# Side-chain chemistry of an antibody Fv designed against an ArpU family transcriptional regulator

The site on this ArpU family transcriptional regulator posed a mixed chemical problem. Aromatic and aliphatic side chains lay among glutamates and lysines, spread over helices and loops, so a binder had to cover nonpolar surface while accommodating the nearby charges. All structures were computer models, and the effects on binding were predicted from their interfaces rather than measured.

Target sequence: MLELFREIDEKATQVKAKKILQIYRRLCRIAGSEYTVRSASAFSDQPRSKNNQPSKGLETFVVKRLDAEREKAEIDKAISLLSSDMYKEILIRRFCKARQCSNICIYMDLDLSESEFYREQSKALLEFAEWYKAGELLVFKP

Starting Fv: VH: QVQLVQSGAEVKKPGASVKVSCKAFGYTFTSHLIHWVRQAPGQGLEWVGWIRPINGLTNYAQKFQGRVTMTRDTSISTAYMELSRLRSDDTAVYYCARGAHYPFILAIWGQGTMVTVSS VL: DIQMTQSPSSVSASVGDRVTIACRASESVYNKLNWYQQRPGKAPQLLIYAASNLVSGVPSRFSGSGSGTDFTLTINSLQPEDFATYYCQQAYSLRPTFGGGTKLEIK

Predicted complex (target, then binder):
């Protein structure tokens, strides 16, 4: 009960949320580039010096890809549950889209002032932290 | 103090609808999910769904899709659950419960509302 | 939806006994598992969240453990007020689900 009713340390929580979001693009690369039909064909074109343990390398590759897909899905789920489309757009454009825009590009495209952009992003990060893995990123004041 | 107060008991005939209310006190109503959980006599707890009061987003248990509607009125800090096409096996106590900052930890419970469906 | 299976469905025990209640999820819920106590005629009350964290004011004779799919609630040295029904609930998915309950009765 004490932890459940304590005030959130907003800055610490936002830092954790940002750290998770910052790995999103790498998760997409691992999940998408390591285990496609075309990639599997490319790996089979050239035997790896008669290494008779491709199943070990393949198992590690598949496990890394599955882990990345799973972690990407956790981020996607949390973003989908944000209360405002503005929050979603901010986090998607900043952290998720393959081509990263500058912050100036983002807030001009969204018709926000610079100060509105950072205020809305702060709110979006806090909401993201509440949803991500059922609140795993929340930090509470002592 | 934080509490949830529910509307009174209801008796309904099969085929009717019921709307149960849950009024929140002592906290910012829009900051936490409201869950609905029911319990048939002598039976276990069954999650019905949640509503997010700030935007009205809902998520329902698959069993209740198409028969349940959850709404809220933020001006009076009240959540509602409406269940339609009632059957005798919908007879239960219906609880509202509030999430915490961890949205799926049901930390605060209403007193329950008995809904009886009988011919 | 993630199915939660509790066992036993009921248990008869004496004051002072140690009781263990099991809860199994149909897929991993990590540590996102909560326990509730419900006394007859009352609303449920949260006892434990995130598998092992006792809610403030819950006696230390209650403990929770487990992760993934298998969880336990243990009550050491039962007291008269512990005779109630206990529910597990997964808090991992967007659609939380409860176990079937375990009724703890006085012998």
């Amino acid at each position: 009960m004490l932890e459940l009713f304590r005030e959130i340390d907003e800055k610490a929580t936002q830092v954790k949320a940002k750290k998770i979001l910052q790995i999103y693009r790498r998760l997409c690369r691992i999940a998408g580039s390591e285990y496609t039909v075309r990639s599997a064909s490319a790996f089979s074109d050239q035997p790896r010096s008669k290494n008779n343990q491709p199943s070990k390398g393949l198992e590690t590759f598949v496990v890394k890809r599955l882990d990345a897909e799973r972690e990407k899905a956790e981020i996607d789920k949390a973003i989908s549950l944000l209360s405002s489309d503005m929050y979603k757009e901010i986090l998607i454009r900043r952290f998720c889209k393959a081509r990263q825009c500058s912050n100036i590009c983002i807030y001009m495209d969204l018709d926000l002032s610079e100060s509105e952009f950072y205020r809305e992003q702060s709110k979006a990060l806090l909401e993201f932290a509440e949803w991500y893995k059922a609140g795993e990123l929340l930090v509470f004041k002592p | 103090q934080v509490q949830l107060v529910q509307s009174g008991a209801e008796v309904k005939k099969p085929g009717a609808s019921v709307k149960v209310s849950c009024k929140a006190f002592g906290y910012t109503f829009t900051s936490h999910l409201i869950h609905w959980v029911r319990q048939a006599p002598g039976q276990g707890l069954e999650w019905v769904g949640w509503i997010r009061p700030i935007n009205g987003l809902t998520n329902y248990a698959q069993k209740f899709q198409g028969r349940v509607t959850m709404t809220r009125d933020t001006s009076i800090s009240t959540a509602y659950m409406e269940l339609s096409r009632l059957r005798s096996d919908d007879t239960a106590v219906y609880y509202c419960a509030r999430g915490a900052h961890y949205p799926f930890i049901l930390a605060i419970w209403g007193q329950g509302t008995m809904v009886t469906v009988s011919s | 939806d993630i199915q939660m299976t509790q066992s036993p469905s009921s248990v008869s025990a004496s004051v002072g006994d140690r009781v263990t209640i099991a809860c199994r999820a149909s897929e991993s819920v990590y540590n996102k598992l909560n326990w509730y106590q419900q006394r007859p005629g009352k609303a449920p009350q949260l006892l434990i969240y995130a598998a092992s964290n006792l809610v403030s004011g819950v006696p230390s004779r209650f403990s929770g453990s487990g992760s993934g799919t298998d969880f336990t609630l243990t009550i050491n040295s039962l007291q008269p007020e512990d005779f109630a029904t206990y529910y597990c609930q997964q808090a991992y998915s967007l659609r939380p689900t409860f176990g079937g309950g375990t009724k703890l009765e006085i012998k």

The prefixes H: and L: mark the binder's heavy and light chains, and unprefixed residues belong to the target. Numbering is sequential along each chain.

In the starting model, H:Leu33, H:Trp50, H:Arg52, H:Phe104 and L:Leu94 surrounded the target's helical Trp131. CDR-H3 reached loop residues near both ends of the target, including Leu4, Ile8, Leu138 and Phe140, while the light chain made polar contacts with Glu3, Glu74 and Glu136. Each mutation was made in the best design so far and compared with it.

## H:H101W

H:H101W was predicted to be about neutral for binding and was not retained. In CDR-H3, the histidine lay against Ile8 and Phe140, and tryptophan kept both partners, although L:Ser56 lost its contact with Met1. The position appeared to accept a larger aromatic ring without profiting from it.

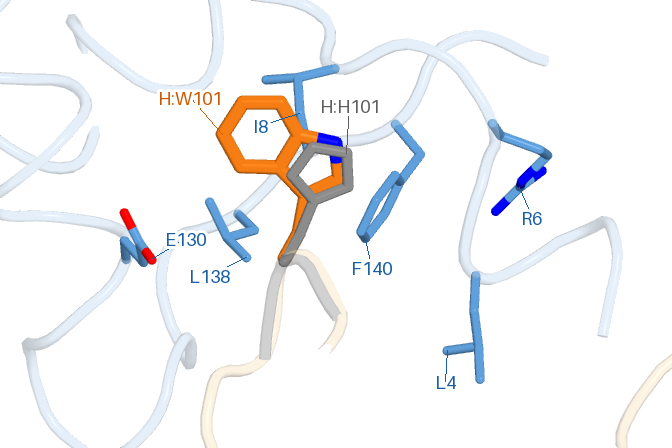
H:H101W is shown with the old side chain in gray, the new one in orange, and target residues including Ile8 and Phe140 in blue. Only one of the repeated predictions is pictured each time, with dashes for its possible hydrogen bonds; the discussion ignores those that don't recur across predictions.

## H:Y102N

The H:Y102N variant was predicted to engage the target far less strongly than the starting design and was discarded. This CDR-H3 tyrosine had spanned Leu4, Gly135, Leu138 and Phe140. The variant could not be placed reliably, but a short polar amide probably could not cover the same largely nonpolar patch.

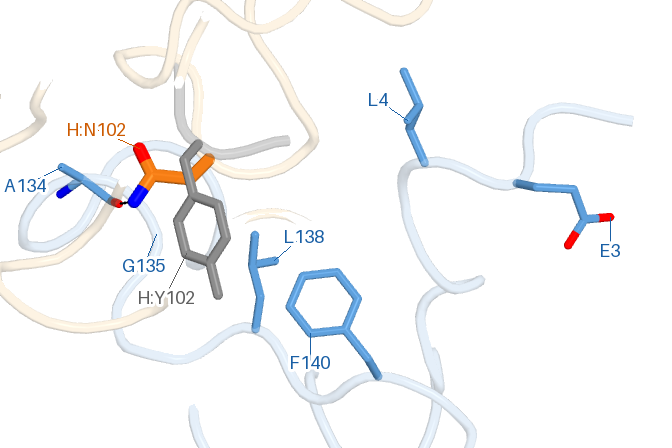
H:Y102N is shown with target Leu4, Gly135, Leu138 and Phe140.

## H:H101V

Computed affinity fell sharply after H:H101V, so histidine stayed. No dependable model showed whether valine still reached Ile8 and Phe140. Since tryptophan had been tolerated, the position plausibly needed the reach and flat face of a ring, which a short branched side chain lacks.

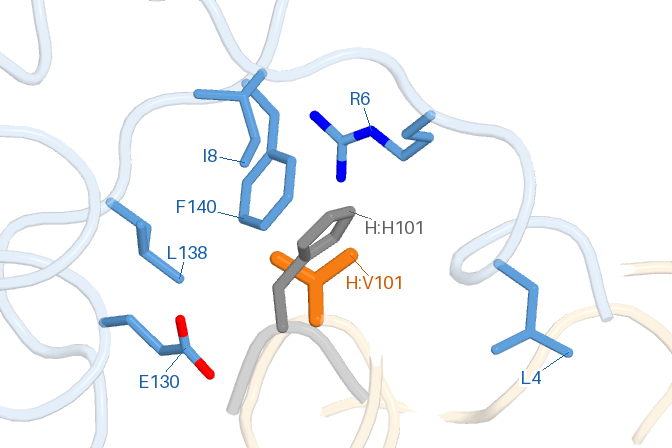
H:H101V is shown with target Ile8, Glu130 and Phe140.

## H:P103G

The binder with H:P103G was expected to bind far less avidly than the starting design and was set aside. The proline had only grazed Glu130, Trp131 and Ala134, and the variant's placement was uncertain. Such light contacts hardly explained the loss. Proline restricts the backbone whereas glycine frees it, so the mutation may have loosened CDR-H3 between H:Tyr102 and H:Phe104.

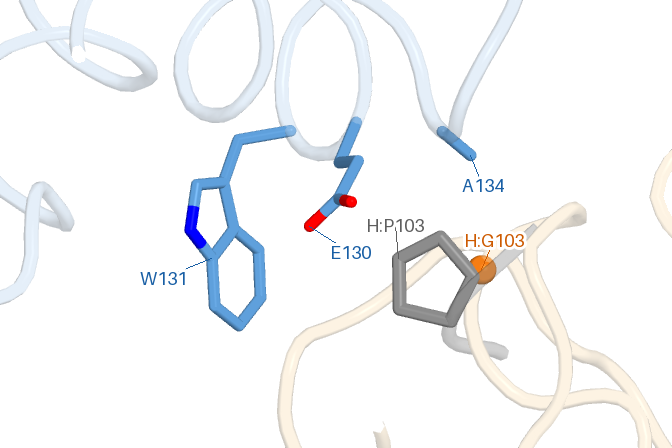
H:P103G is shown with target Glu130, Trp131 and Ala134.

## L:S56Y

L:S56Y was computed to be roughly neutral for binding and was not kept. The CDR-L2 serine touched Met1, whereas tyrosine rested on Leu2. Exchanging one neighbor for another at the target's N terminus apparently offered no net advantage.

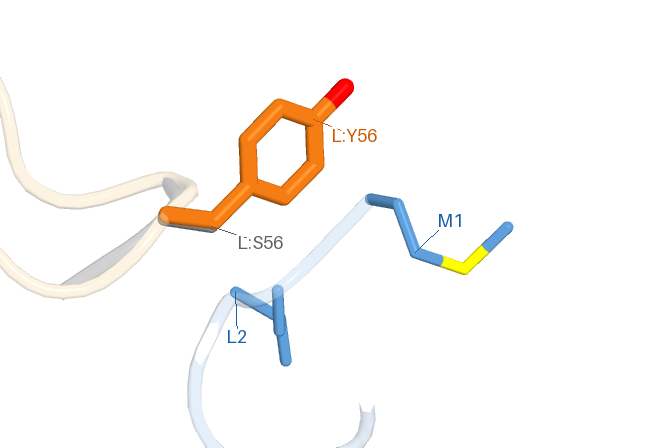
L:S56Y is shown with target Met1 and Leu2.

## H:I54Q

The H:I54Q variant was predicted to engage the target less strongly than the starting design and was dropped. The CDR-H2 isoleucine made only marginal contact with Ser83, and glutamine could not be positioned with confidence, so the contacts left the result unexplained.

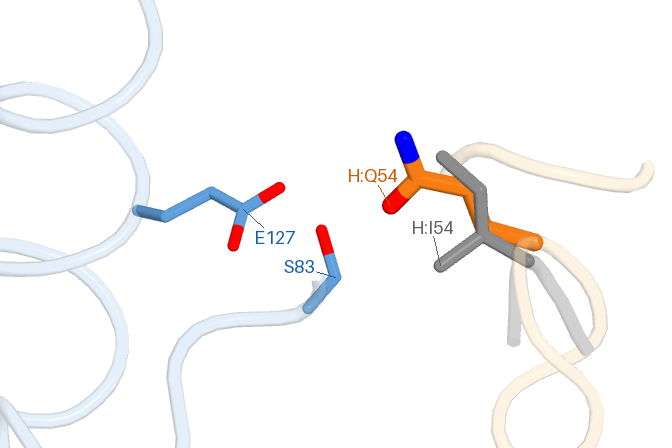
H:I54Q is shown with target Ser83 and Glu127.

## H:N55D

Predicted affinity increased after H:N55D, and this variant became the best design so far. In CDR-H2, asparagine had rested against Ser83, which aspartate only brushed. Elsewhere, H:Ala100 and L:Tyr49 gained contact with Phe5 as H:Ile108 lost it, and L:Val55 reached Leu4. The salt bridge from H:Arg52 to Glu127 and the hydrogen bond from L:Tyr49 to Glu3 both disappeared. The aspartate's own contacts did not explain the gain, although repacking around the target's N terminus may have contributed.

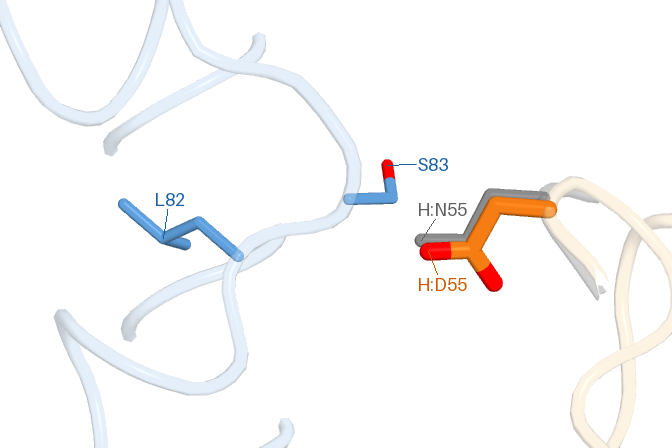
H:N55D is shown with target Leu82 and Ser83.

## L:Y92F

With L:Y92F added, the binder was expected to bind less avidly than with H:N55D alone, so tyrosine was kept. This CDR-L3 residue had formed a hydrogen bond with Glu74. Phenylalanine made no persistent target contact, and H:Pro103 also lost its packing against Trp131. Because the two side chains differ only by a hydroxyl, that group's bond to the carboxylate probably mattered.

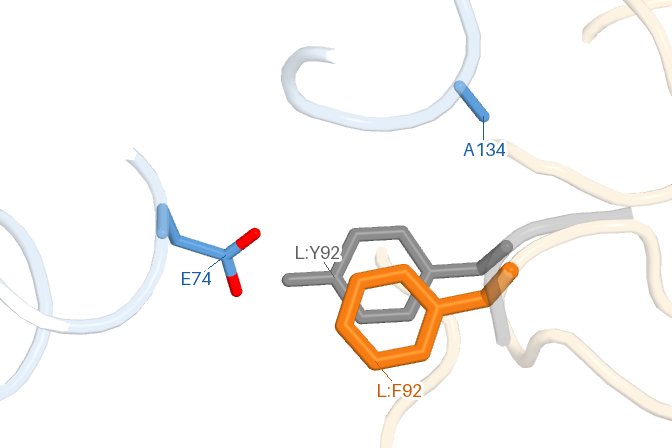
L:Y92F is shown with target Glu74 and Ala134.

## L:K32Y

L:K32Y was predicted to be strongly unfavorable for binding and was rejected. The CDR-L1 lysine had lain along Ala134 and formed a salt bridge with Glu136. No reliable arrangement emerged for tyrosine. Losing the positive charge was a likely cause, perhaps compounded by a bulky ring replacing a flexible chain.

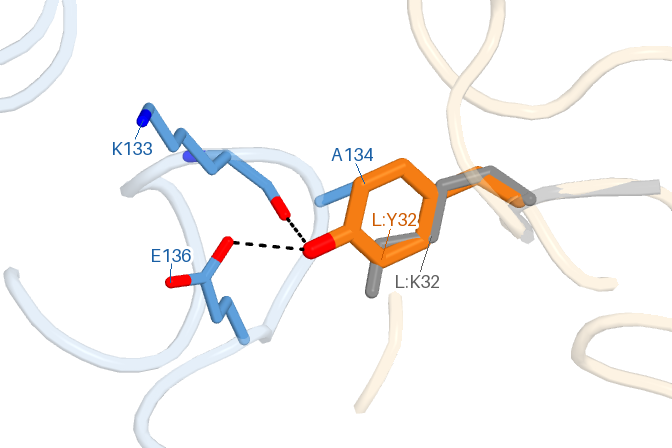
L:K32Y is shown with target Lys133, Ala134 and Glu136.

## H:R52K

The H:R52K variant was computed to engage the target much less strongly than the best design so far and was discarded. From CDR-H2, arginine had donated a hydrogen bond to the Leu81 backbone while contacting Ser83 and Trp131. The variant's binding geometry was uncertain. Lysine preserved the charge, which suggested that the flat guanidinium group and its hydrogen-bonding reach were the important features.

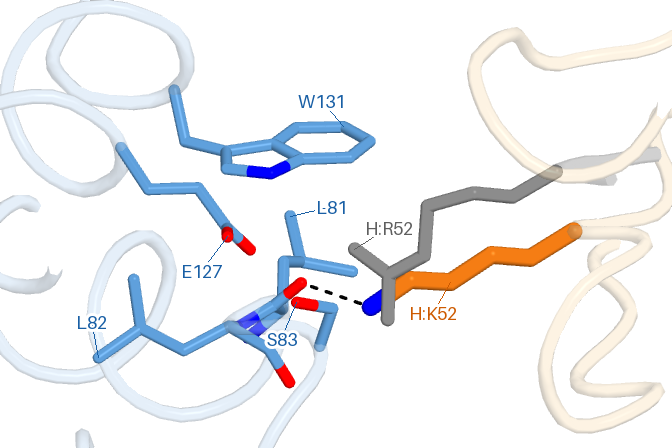
H:R52K is shown with target Leu81, Ser83 and Trp131.

## H:F104Y

Modelled affinity decreased after H:F104Y, and the mutation was not carried forward. The CDR-H3 phenylalanine sat against Trp131; tyrosine kept that contact and also touched Ala134. The contacts alone therefore did not account for the loss. One possibility was the cost of burying a hydroxyl without a hydrogen-bonding partner.

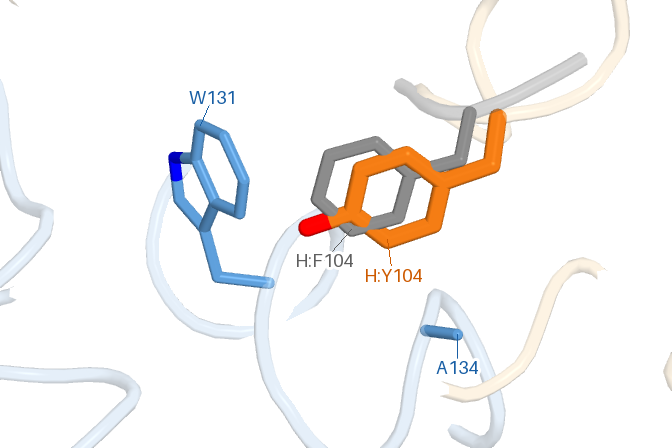
H:F104Y is shown with target Trp131 and Ala134.

## L:L94Q

The binder with L:L94Q was expected to bind far less avidly than the best design so far, so leucine remained. This CDR-L3 side chain had nestled against Lys77, Leu81 and Trp131 on the target's helices. Glutamine could not be modelled there reliably, and its polar amide was presumably a poor match for the mostly hydrocarbon surface.

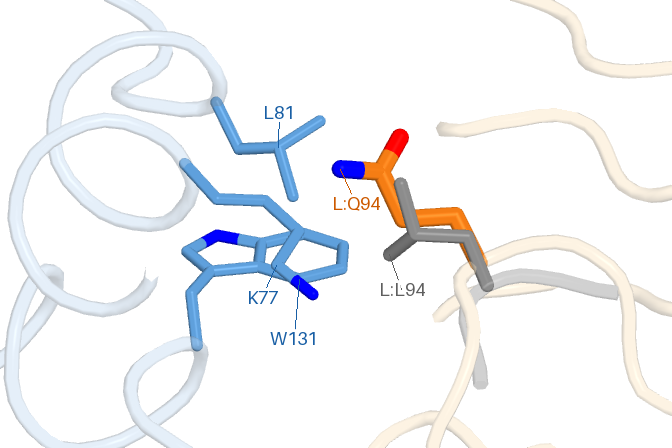
L:L94Q is shown with target Lys77, Leu81 and Trp131.

## H:L57I

H:L57I was predicted to be highly unfavorable for binding and was not adopted. The CDR-H2 leucine had only skimmed Leu81, and isoleucine had no lasting contact with the target. So small a change in contact did not explain so large an effect. Moving the branch point closer to the backbone may have disturbed the loop.

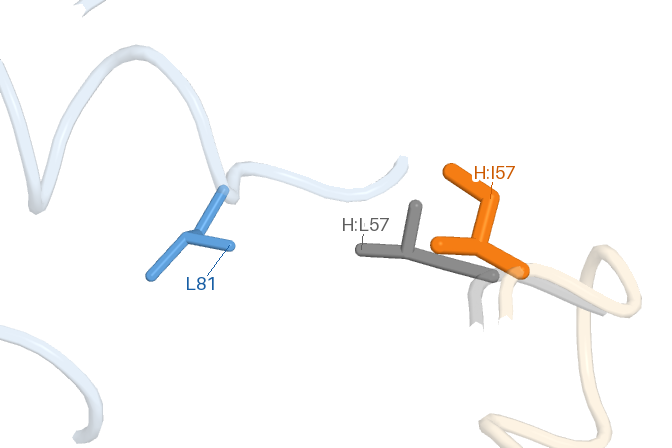
H:L57I is shown with target Leu81.

## H:R52N

The H:R52N variant was predicted to engage the target less strongly than the best design so far and was set aside. Asparagine lost arginine's hydrogen bond to the Leu81 backbone and its contact with Ser83, and scarcely reached Trp131. H:Asp55 settled against Ser83, while L:Val55 lost Leu4. The result again pointed to the guanidinium group, although the contacts did not reveal why lysine had been more costly.

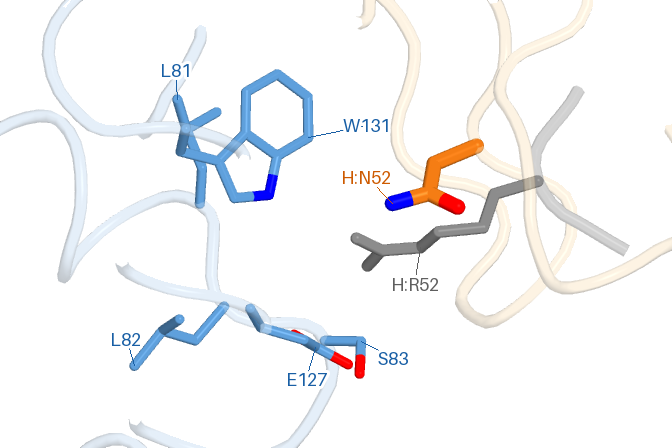
H:R52N is shown with target Leu81, Ser83 and Trp131.

## H:I54H

Computed affinity dropped steeply after H:I54H, so isoleucine was retained. Histidine made fuller contact with Ser83 than isoleucine had, which offered no explanation for the loss. Together with the glutamine variant, this suggested that an aliphatic side chain was preferred, possibly to support CDR-H2 itself.

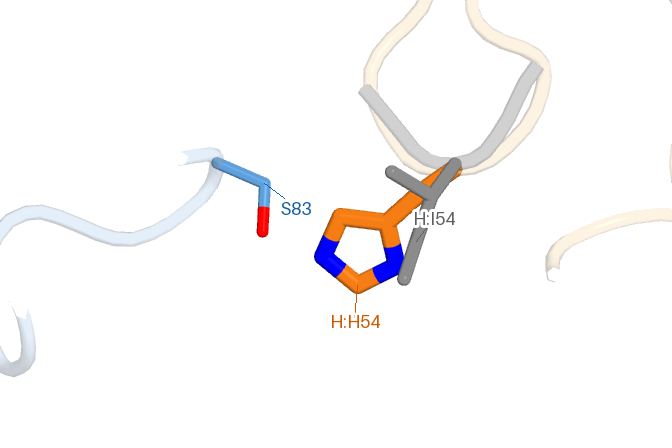
H:I54H is shown with target Ser83.

## H:A100W

The binder with H:A100W was expected to bind more avidly than the best design so far, and the mutation was carried forward alongside H:N55D. The CDR-H3 alanine had touched Phe5, whereas tryptophan lay against Phe140. Neighboring H:His101 gained a hydrogen bond to Glu130, and L:Tyr49 lost contact with Phe5. The gain plausibly came from aromatic packing by the broad indole, from the new hydrogen bond, or from both.

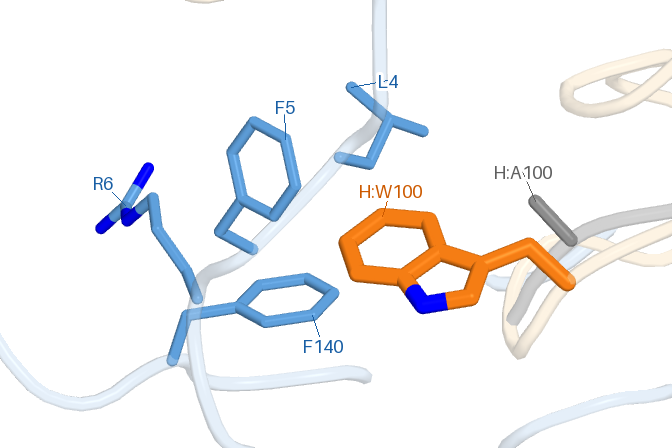
H:A100W is shown with target Leu4, Phe5, Arg6 and Phe140.

## L:K32V

L:K32V was predicted to be unfavorable for binding and was not retained. Valine preserved lysine's contact with Ala134 but could not form the salt bridge with Glu136. Both uncharged replacements had thus fared worse, supporting the inference that the charge pair contributed.

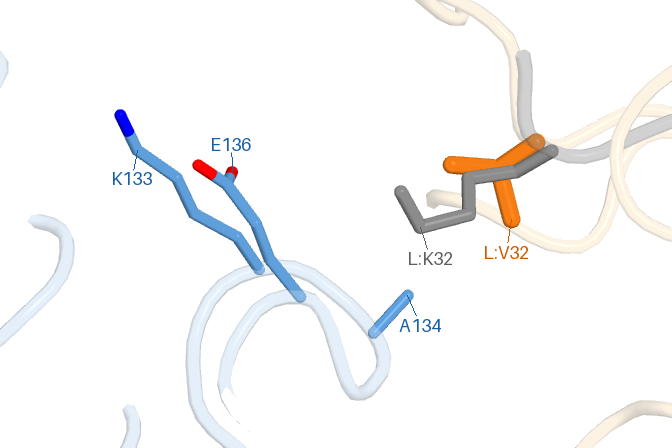
L:K32V is shown with target Lys133, Ala134 and Glu136.

## The design carrying H:N55D and H:A100W

The best design overall combined H:N55D and H:A100W. It was predicted to bind far better than the starting Fv, and its interface was modelled with moderate confidence.

Final Fv: VH: QVQLVQSGAEVKKPGASVKVSCKAFGYTFTSHLIHWVRQAPGQGLEWVGWIRPIDGLTNYAQKFQGRVTMTRDTSISTAYMELSRLRSDDTAVYYCARGWHYPFILAIWGQGTMVTVSS VL: DIQMTQSPSSVSASVGDRVTIACRASESVYNKLNWYQQRPGKAPQLLIYAASNLVSGVPSRFSGSGSGTDFTLTINSLQPEDFATYYCQQAYSLRPTFGGGTKLEIK

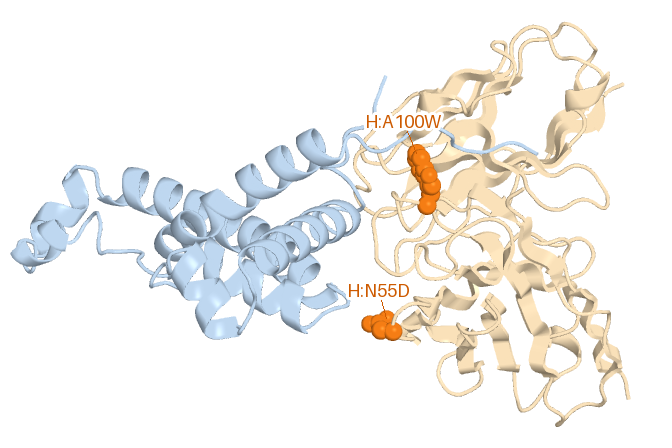
The whole final complex is shown with the target in pale blue, the binder in pale orange, and the side chains introduced by H:N55D and H:A100W as orange spheres.

## What the predictions favored

The predictions favored a largely nonpolar enclosure for Trp131, with an aliphatic side chain at L:Leu94 and a ring without a hydroxyl at H:Phe104. H:Leu33 and H:Trp50 also lined it but were never varied. Against the loop surface around Ile8, Leu138 and Phe140, they favored aromatic rings at H:Trp100, H:His101 and H:Tyr102, followed by the rigid H:Pro103.

The preferred polar groups were specific to their partners: the guanidinium of H:Arg52 for the Leu81 backbone, the hydroxyl of L:Tyr92 for Glu74, and the positive charge of L:Lys32 for Glu136. H:Asp55 was preferred to asparagine for reasons that remained unclear.

The predictions argued against shrinking the CDR-H3 rings, replacing that loop's proline with glycine, making the nonpolar contacts with Trp131 more polar, or removing the matched polar groups. They also favored keeping H:Ile54 and H:Leu57, where slight contact with the target did not mean that a side chain could be freely exchanged.